Biochemist: The target is the multifunctional methyltransferase subunit TRM112-like protein from Ochrophyta.

Target sequence: MRLLTHNVLRSPMKGVVEGYPLRIEATDVQMVESEVKEEFVKHMATTLDWGALCKAAAEVGMPEGSLPPALTPELLEDSSFLEALHRVLMDMHVVEGTLVCPETGRRFPIAEGVPNLMCTEDEVR

Starting minibinder: QKKKDSYEDFLEELRRTIDQLGRNLIEFLKKAKSSKSEDGEEIIKNFIEQILKLFIQLIKIFKYLQ

Structural biologist: None of these binders has been made or tested, so every structure and binding effect here is a prediction.

Biochemist: The first design puts p.Ser6Pro and p.Tyr64Ser into the binder. Ser6, in helix 1, grazes the target's Arg2 and Ser34, while Tyr64, in helix 2, rests against its Phe40 and His43. Is the pair likely to harm binding?

Structural biologist: No, it is likely beneficial, and this becomes the baseline. Pro6 nestles against the target's Ser34, Lys37 and Met90, while Ser64 only brushes Phe40. The binder's Lys3, Lys4 and Asp5 also gain contacts. Proline may steady the start of the helix, though neither mutation is assessed alone.

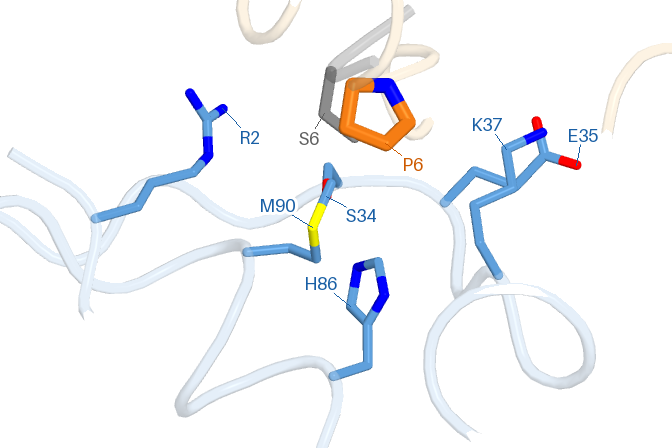
p.Ser6Pro near the target's Ser34, Lys37 and Met90, with the old side chain gray, the new one orange and target residues blue. Each close-up shows one of several predicted models, with close polar atoms joined by dashes; some don't hold up in repeat predictions, and the text doesn't count them.

Biochemist: Lys53 in helix 2 leans on the target's Val8. Compare p.Lys53Gln with the baseline: which should bind more tightly?

Structural biologist: Neither; they are predicted to be equivalent, so Lys53 stays. Glutamine also reaches Val8, suggesting that this contact needs no positive charge.

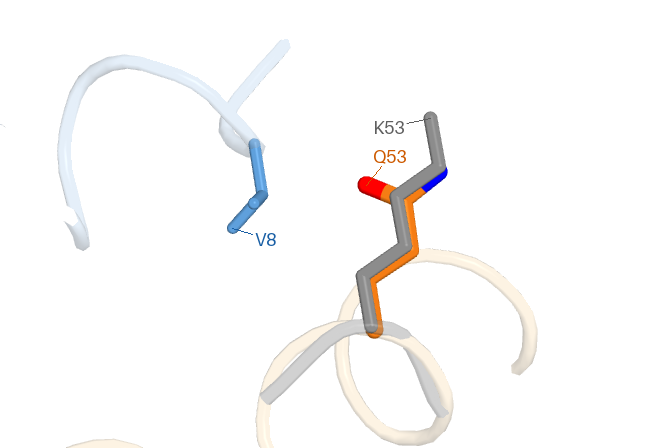
p.Lys53Gln beside the target's Val8.

Biochemist: Say we engineer in p.Ile61Thr and p.Ser64Phe. Ile61 lies against the target's Phe40, which Ser64 hardly reaches. Gain, loss or no real change?

Structural biologist: A predicted gain, and both mutations join the baseline. Thr61 still meets Phe40, and Phe64 spreads across the target's Glu39, Phe40 and His43. The binder's Glu13 also picks up a hydrogen bond to target Thr5. Better coverage of the Phe40 patch may help, but I can't divide the credit.

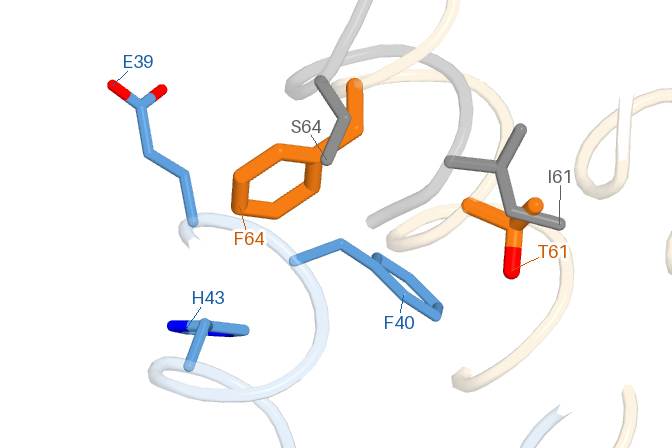
p.Ile61Thr and p.Ser64Phe with the target's Glu39, Phe40 and His43.

Biochemist: Asp9 forms a salt bridge with the target's Arg2, and Asn46 touches its Pro12 and hydrogen-bonds to that backbone. Are p.Asp9Gly and p.Asn46Asp together likely to be harmful?

Structural biologist: No, likely neutral, and the baseline stands. Gly9 is only faintly in contact with Arg2, and Asp46 with the target's Arg10 and Ser11. The original polar contacts seem dispensable, perhaps because water competes for such partners.

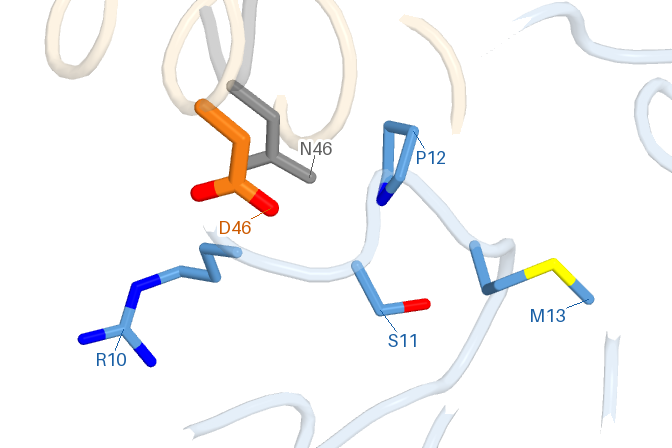
p.Asn46Asp near the target's Arg10, Ser11 and Pro12.

Biochemist: Next come p.Arg16Pro and p.Phe47Tyr. Arg16 hydrogen-bonds to the target's Glu112 backbone and touches Val114; Phe47 sits against its Pro12, Leu117 and Cys119. Which should bind more tightly, variant or baseline?

Structural biologist: The baseline, by a wide predicted margin. Pro16 retains only the Val114 contact. Tyr47 keeps Pro12 and hydrogen-bonds to the Leu117 backbone, while the binder's Asn24 loses its hold on Leu117. Proline in mid-helix probably distorts helix 1, though the added hydroxyl could also be disruptive.

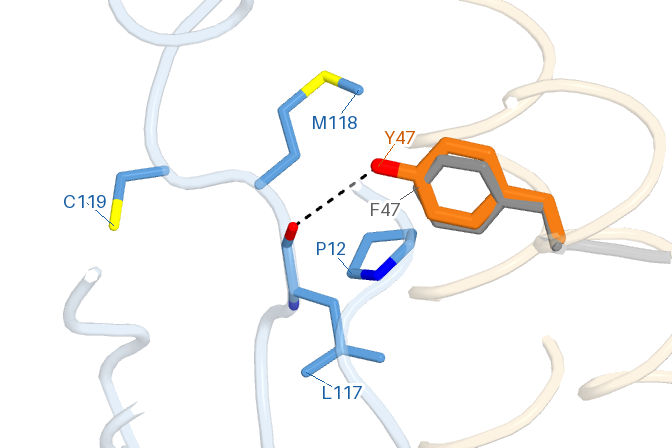
p.Phe47Tyr among the target's Pro12, Leu117 and Cys119.

Biochemist: Suppose we introduce p.Tyr7Asp and p.Lys60Ile. Tyr7 rests on the target's Lys37 and Phe40, and Lys60 skims its His43, Met44 and Thr47. Gain, loss or no real change?

Structural biologist: A computed loss, so neither is kept. Asp7 forms a salt bridge with Lys37, and Ile60 meets Phe40, His43 and Met44. But the binder's positions 7 and 10 both lose contact with Phe40. The new contacts may not make up for that aromatic packing, although the mutations can't be judged separately.

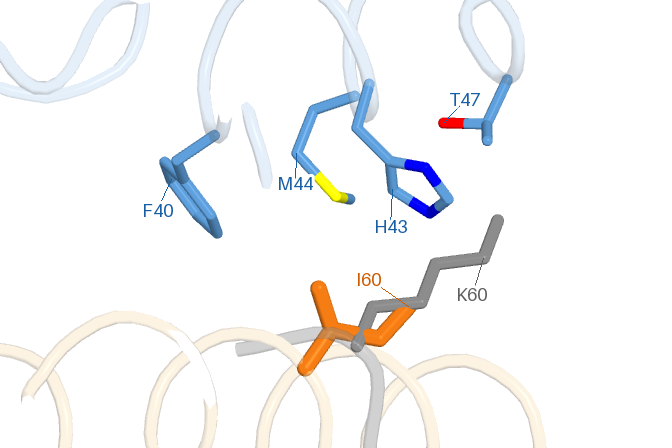
p.Lys60Ile near the target's Phe40, His43 and Met44.

Biochemist: Phe64 covers the target's Glu39, Phe40 and His43. Is p.Phe64Gln likely to hurt binding?

Structural biologist: No, it is likely neutral, and Phe64 remains. Glutamine touches only Phe40, and the binder's Thr61 slips off that residue. Evidently the ring is not essential, which cautions against crediting it alone for the earlier gain.

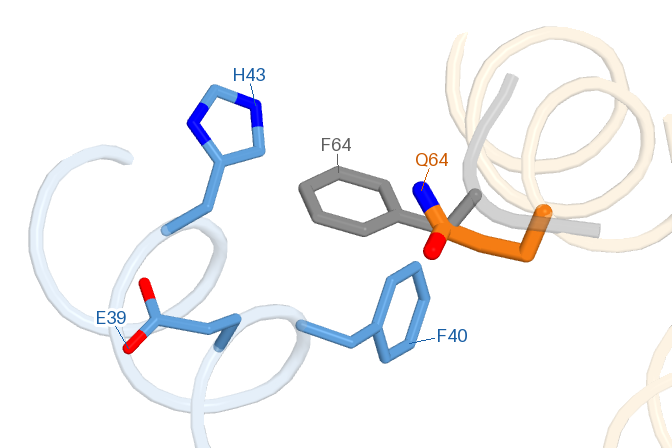
p.Phe64Gln with the target's Glu39, Phe40 and His43.

Biochemist: Now p.Glu13Leu with p.Ile43Phe. Glu13 touches the target's Met1, forms a salt bridge with Arg2, and hydrogen-bonds to Thr5 and the Arg2 backbone. Ile43 touches target Lys14. Is the variant or the baseline the tighter binder?

Structural biologist: The baseline is predicted to be. Leu13 shifts to the target's His93 and Gly113, and Phe43 to its Pro12. Leucine cannot reproduce glutamate's polar network, which is a plausible cost, but the extra bulk at 43 may also contribute.

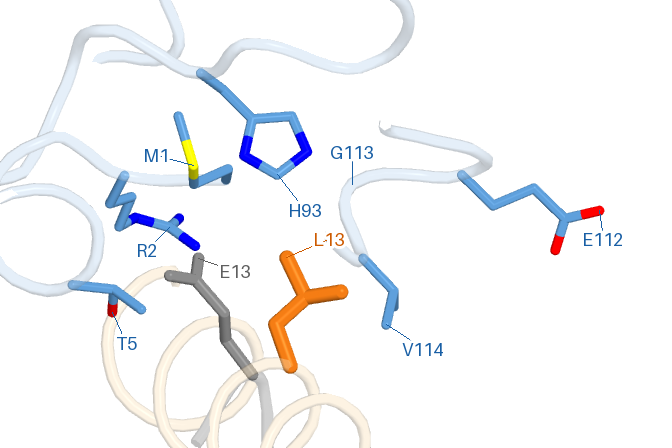
p.Glu13Leu near the target's Met1, Arg2, Thr5, His93 and Gly113.

Biochemist: Asp39 in helix 2 lies against the target's Lys14 and forms a salt bridge with it. With p.Asp39Ser, do we expect a gain, a loss or no real change?

Structural biologist: No real change is predicted, so Asp39 stays. Serine still touches Lys14 without the charge pairing. That bridge probably adds little, as is common with a flexible surface lysine.

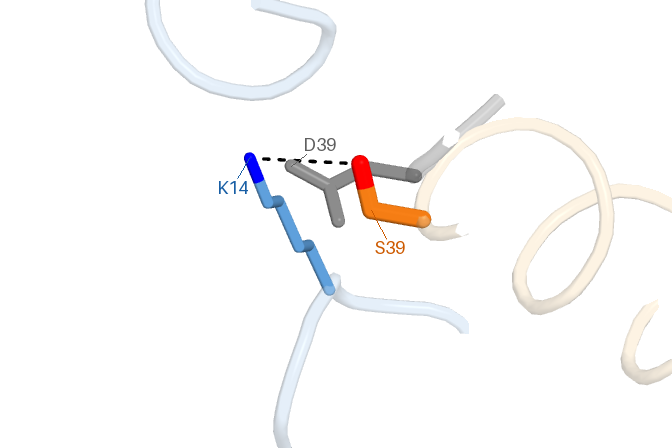
p.Asp39Ser beside the target's Lys14.

Biochemist: Back to Ile43, which touches the target's Lys14. Is p.Ile43Trp on its own likely to be harmful?

Structural biologist: Yes, likely harmful, and we keep isoleucine. Tryptophan reaches the target's Pro12, Met13 and Val124, but leaves Lys14, and the binder's Phe47 loses target Cys119. A large ring may disturb the fit against this loop, which would also agree with the design containing Phe43.

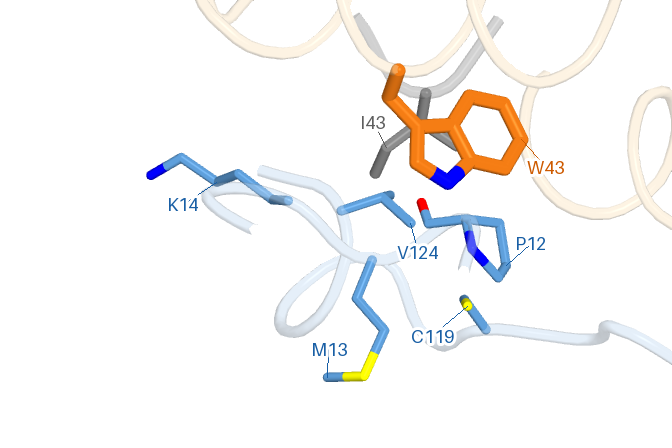
p.Ile43Trp among the target's Pro12, Met13, Lys14 and Val124.

Biochemist: Take p.Phe10Ile with p.Lys60Thr. Phe10 sits among the target's Arg2, Leu4, Phe40 and Met90, while Lys60 has only glancing contact with its His43, Met44 and Thr47. Which should bind better, this or the baseline?

Structural biologist: Neither; they look equivalent in the models, so the baseline holds. Ile10 keeps Arg2 and Met90, and Thr60 stays marginal, near Phe40, His43 and Met44. A smaller hydrophobic residue seems adequate at position 10.

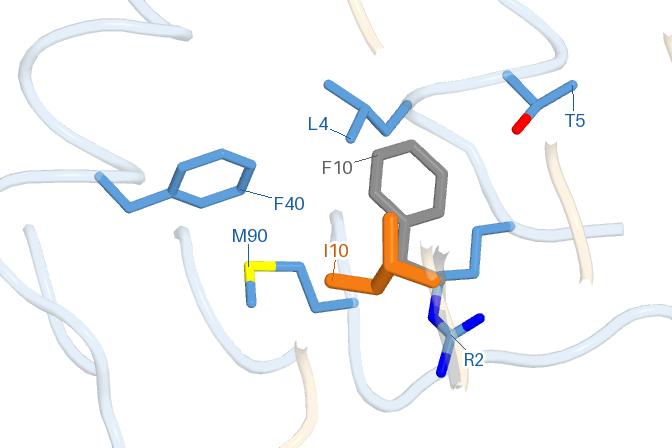
p.Phe10Ile with the target's Arg2, Leu4, Phe40 and Met90.

Biochemist: Say we combine p.Asp9Asn and p.Phe64Asp. Asp9 pairs with the target's Arg2, and Phe64 lies over its Glu39, Phe40 and His43. Gain, loss or no real change?

Structural biologist: A large predicted loss, and both are dropped. The binder can't be placed reliably, so I have no new contacts to describe. Since position 9 tolerates glycine, I suspect Asp64, which would put a negative charge beside Glu39 and the nonpolar Phe40. That remains an inference.

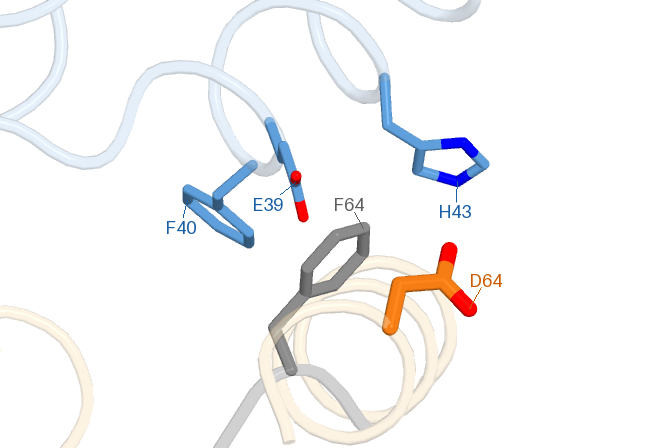
p.Phe64Asp laid onto the baseline's pose, near the target's Glu39, Phe40 and His43.

Biochemist: Gln50 in helix 2 touches the target's Leu9 and Arg10 and hydrogen-bonds to the Arg10 backbone. Is p.Gln50Ile likely to damage binding?

Structural biologist: No, it is likely beneficial, and it enters the baseline. Isoleucine rests against Arg10 with no hydrogen bond. The contacts alone don't explain the gain; perhaps a compact nonpolar side chain is less costly to bury here than an amide.

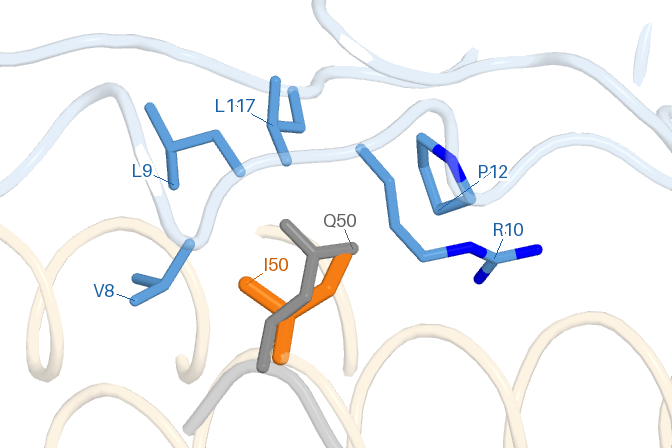
p.Gln50Ile near the target's Leu9 and Arg10.

Biochemist: Asp9 and Asp39 form salt bridges with the target's Arg2 and Lys14, respectively. Set p.Asp9Glu plus p.Asp39Gly against the baseline: which should bind more tightly?

Structural biologist: Neither has a predicted edge, so both aspartates stay. Glu9 preserves the Arg2 bridge, while Gly39 scarcely reaches Lys14. The binder's Lys31 and Ser37 gain hydrogen bonds to the target's backbone, with no net benefit. Again, the Lys14 bridge appears optional.

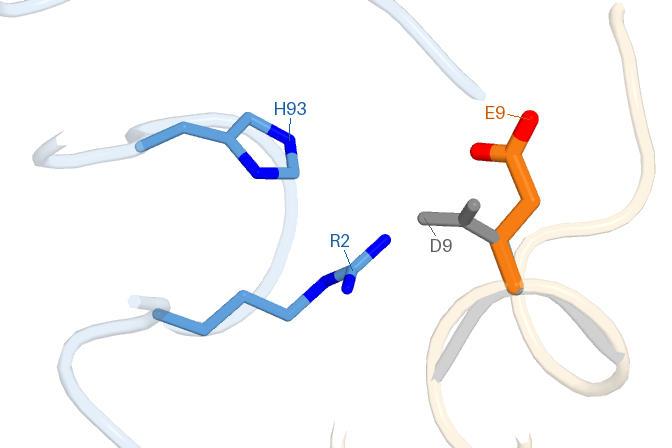
p.Asp9Glu near the target's Arg2 and His93.

Biochemist: What if we make p.Phe10Leu and p.Thr17Val? Phe10 contacts the target's Arg2, Leu4, Phe40 and Met90, and Thr17 its Pro115. Gain, loss or no real change?

Structural biologist: No real change in computed binding, and neither is adopted. Leu10 keeps the same partners, and Val17 adds target Thr5 to Pro115. Both replacements seem to preserve the fit, valine being close to threonine in shape.

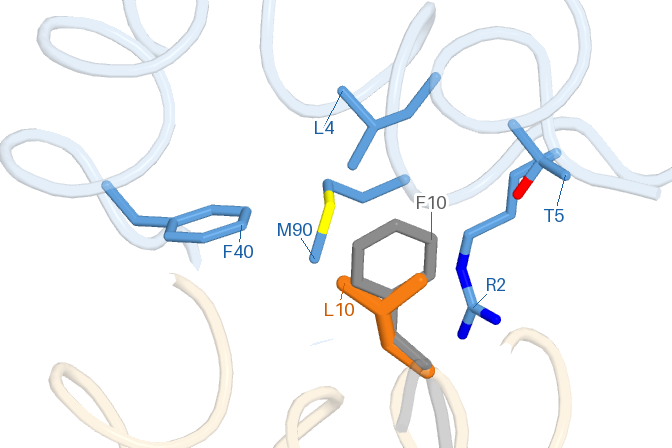
p.Phe10Leu among the target's Arg2, Leu4, Phe40 and Met90.

Biochemist: Ala32, in a binder loop, has no consistent contact with the target. Is p.Ala32Val likely to be harmful?

Structural biologist: No, likely neutral, so alanine stays. Valine finds no lasting partner either, which probably explains it. The neighboring Lys31 gains a hydrogen bond to the target's Cys119 backbone without changing the outcome.

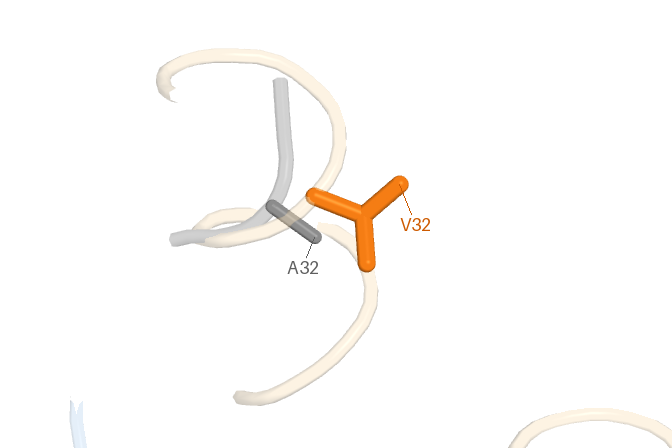
p.Ala32Val, with no target residue close enough to be drawn.

Biochemist: Consider p.Phe10Leu alone, replacing the ring that meets the target's Arg2, Leu4, Phe40 and Met90. Which should hold the target more tightly, variant or baseline?

Structural biologist: They are predicted to be on a par, and Phe10 is retained. Leucine again reaches the same residues, so this site appears to need hydrophobic bulk without requiring an aromatic ring.

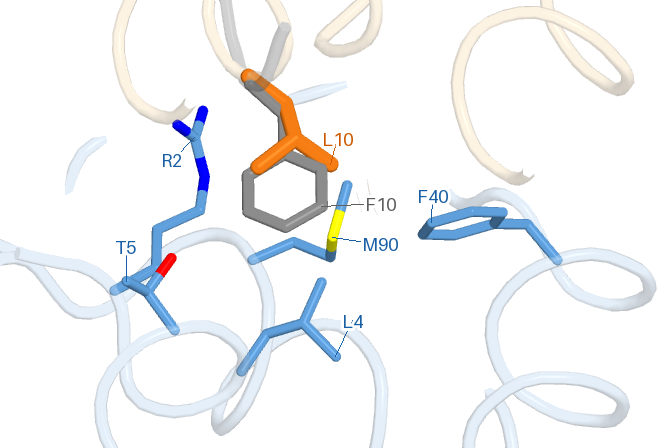
p.Phe10Leu on its own, with the target's Arg2, Leu4, Phe40 and Met90.

Biochemist: Say we build in p.Glu42Leu and p.Ile50His. Glu42 touches the target's Lys14 and hydrogen-bonds to its Gly15 backbone; Ile50 rests on its Arg10. Gain, loss or no real change?

Structural biologist: A large loss in predicted binding, so the baseline is unchanged. Leu42 makes no stable contact. His50 touches target Leu9 and Arg10 and restores the backbone hydrogen bond that glutamine makes. Losing Glu42's hold on the loop and putting a polar residue back at 50 could both contribute.

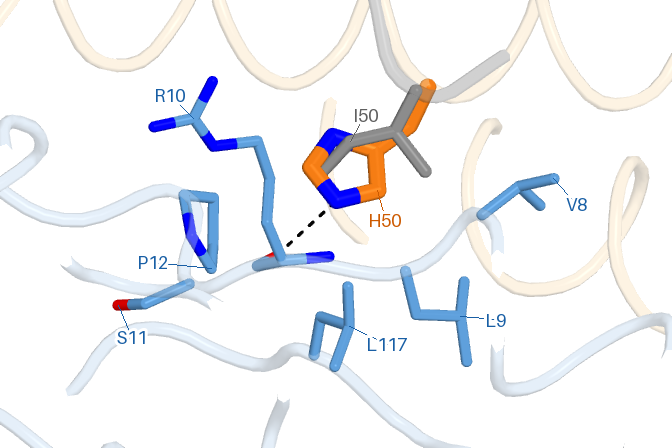
p.Ile50His near the target's Leu9, Arg10 and Pro12.

Biochemist: Arg16 hydrogen-bonds to the target's Glu112 backbone and lies against its Val114. Is p.Arg16Lys likely to weaken binding?

Structural biologist: No, it is likely neutral, and arginine stays. Lysine keeps the Val114 contact but not the hydrogen bond. So the lost bond is unlikely to explain the poor result with Pro16; helix distortion or the accompanying Tyr47 fits better.

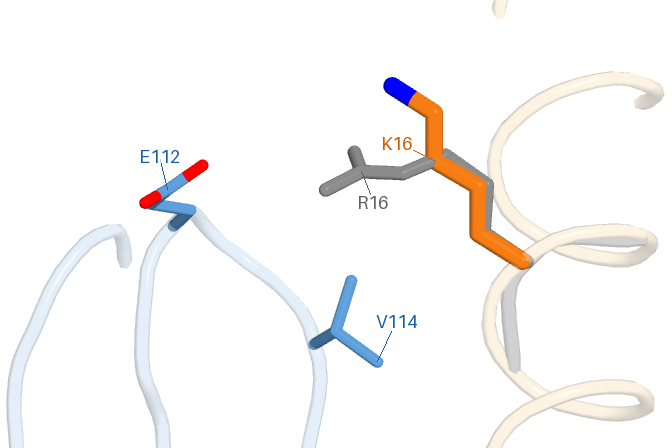
p.Arg16Lys near the target's Glu112 and Val114.

Biochemist: Which design comes out best overall?

Structural biologist: The one carrying p.Ser6Pro, p.Gln50Ile, p.Ile61Thr and p.Tyr64Phe relative to the start. It is predicted to bind far better than the starting binder, with a confidently modelled interface.

Final sequence: QKKKDPYEDFLEELRRTIDQLGRNLIEFLKKAKSSKSEDGEEIIKNFIEIILKLFIQLIKTFKFLQ

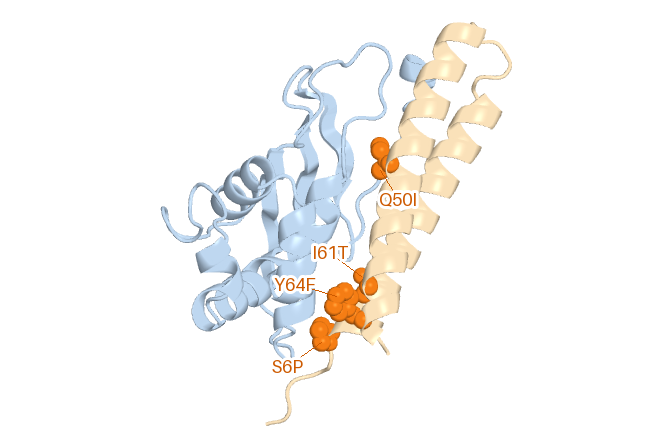
The final complex, with the target pale blue, the binder pale orange and side chains that differ from the start as orange spheres.

Biochemist: So what does this target want from a binder?

Structural biologist: The predictions favor nonpolar coverage of the target's Phe40 and Met90, supplied by the binder's Pro6, Tyr7, Phe10, Thr61 and Phe64. Position 10 also accepts leucine or isoleucine, and 64 accepts glutamine. Along the target's loop from Arg10 to Gly15, they favor isoleucine at binder positions 43 and 50, with Phe47 against target Pro12 and Leu117.

The polar contacts that look most worth keeping are Glu13's with target Arg2 and Thr5, and Glu42's with the Gly15 backbone, though both rest on paired mutations. The charges at binder positions 9, 39 and 53 appear optional.

The models argue against a large aromatic at 43. They also disfavor proline within helix 1 at 16, tyrosine at 47, histidine at 50 and aspartate at 7 or 64 near the target's Phe40, although each of those appears only alongside another mutation.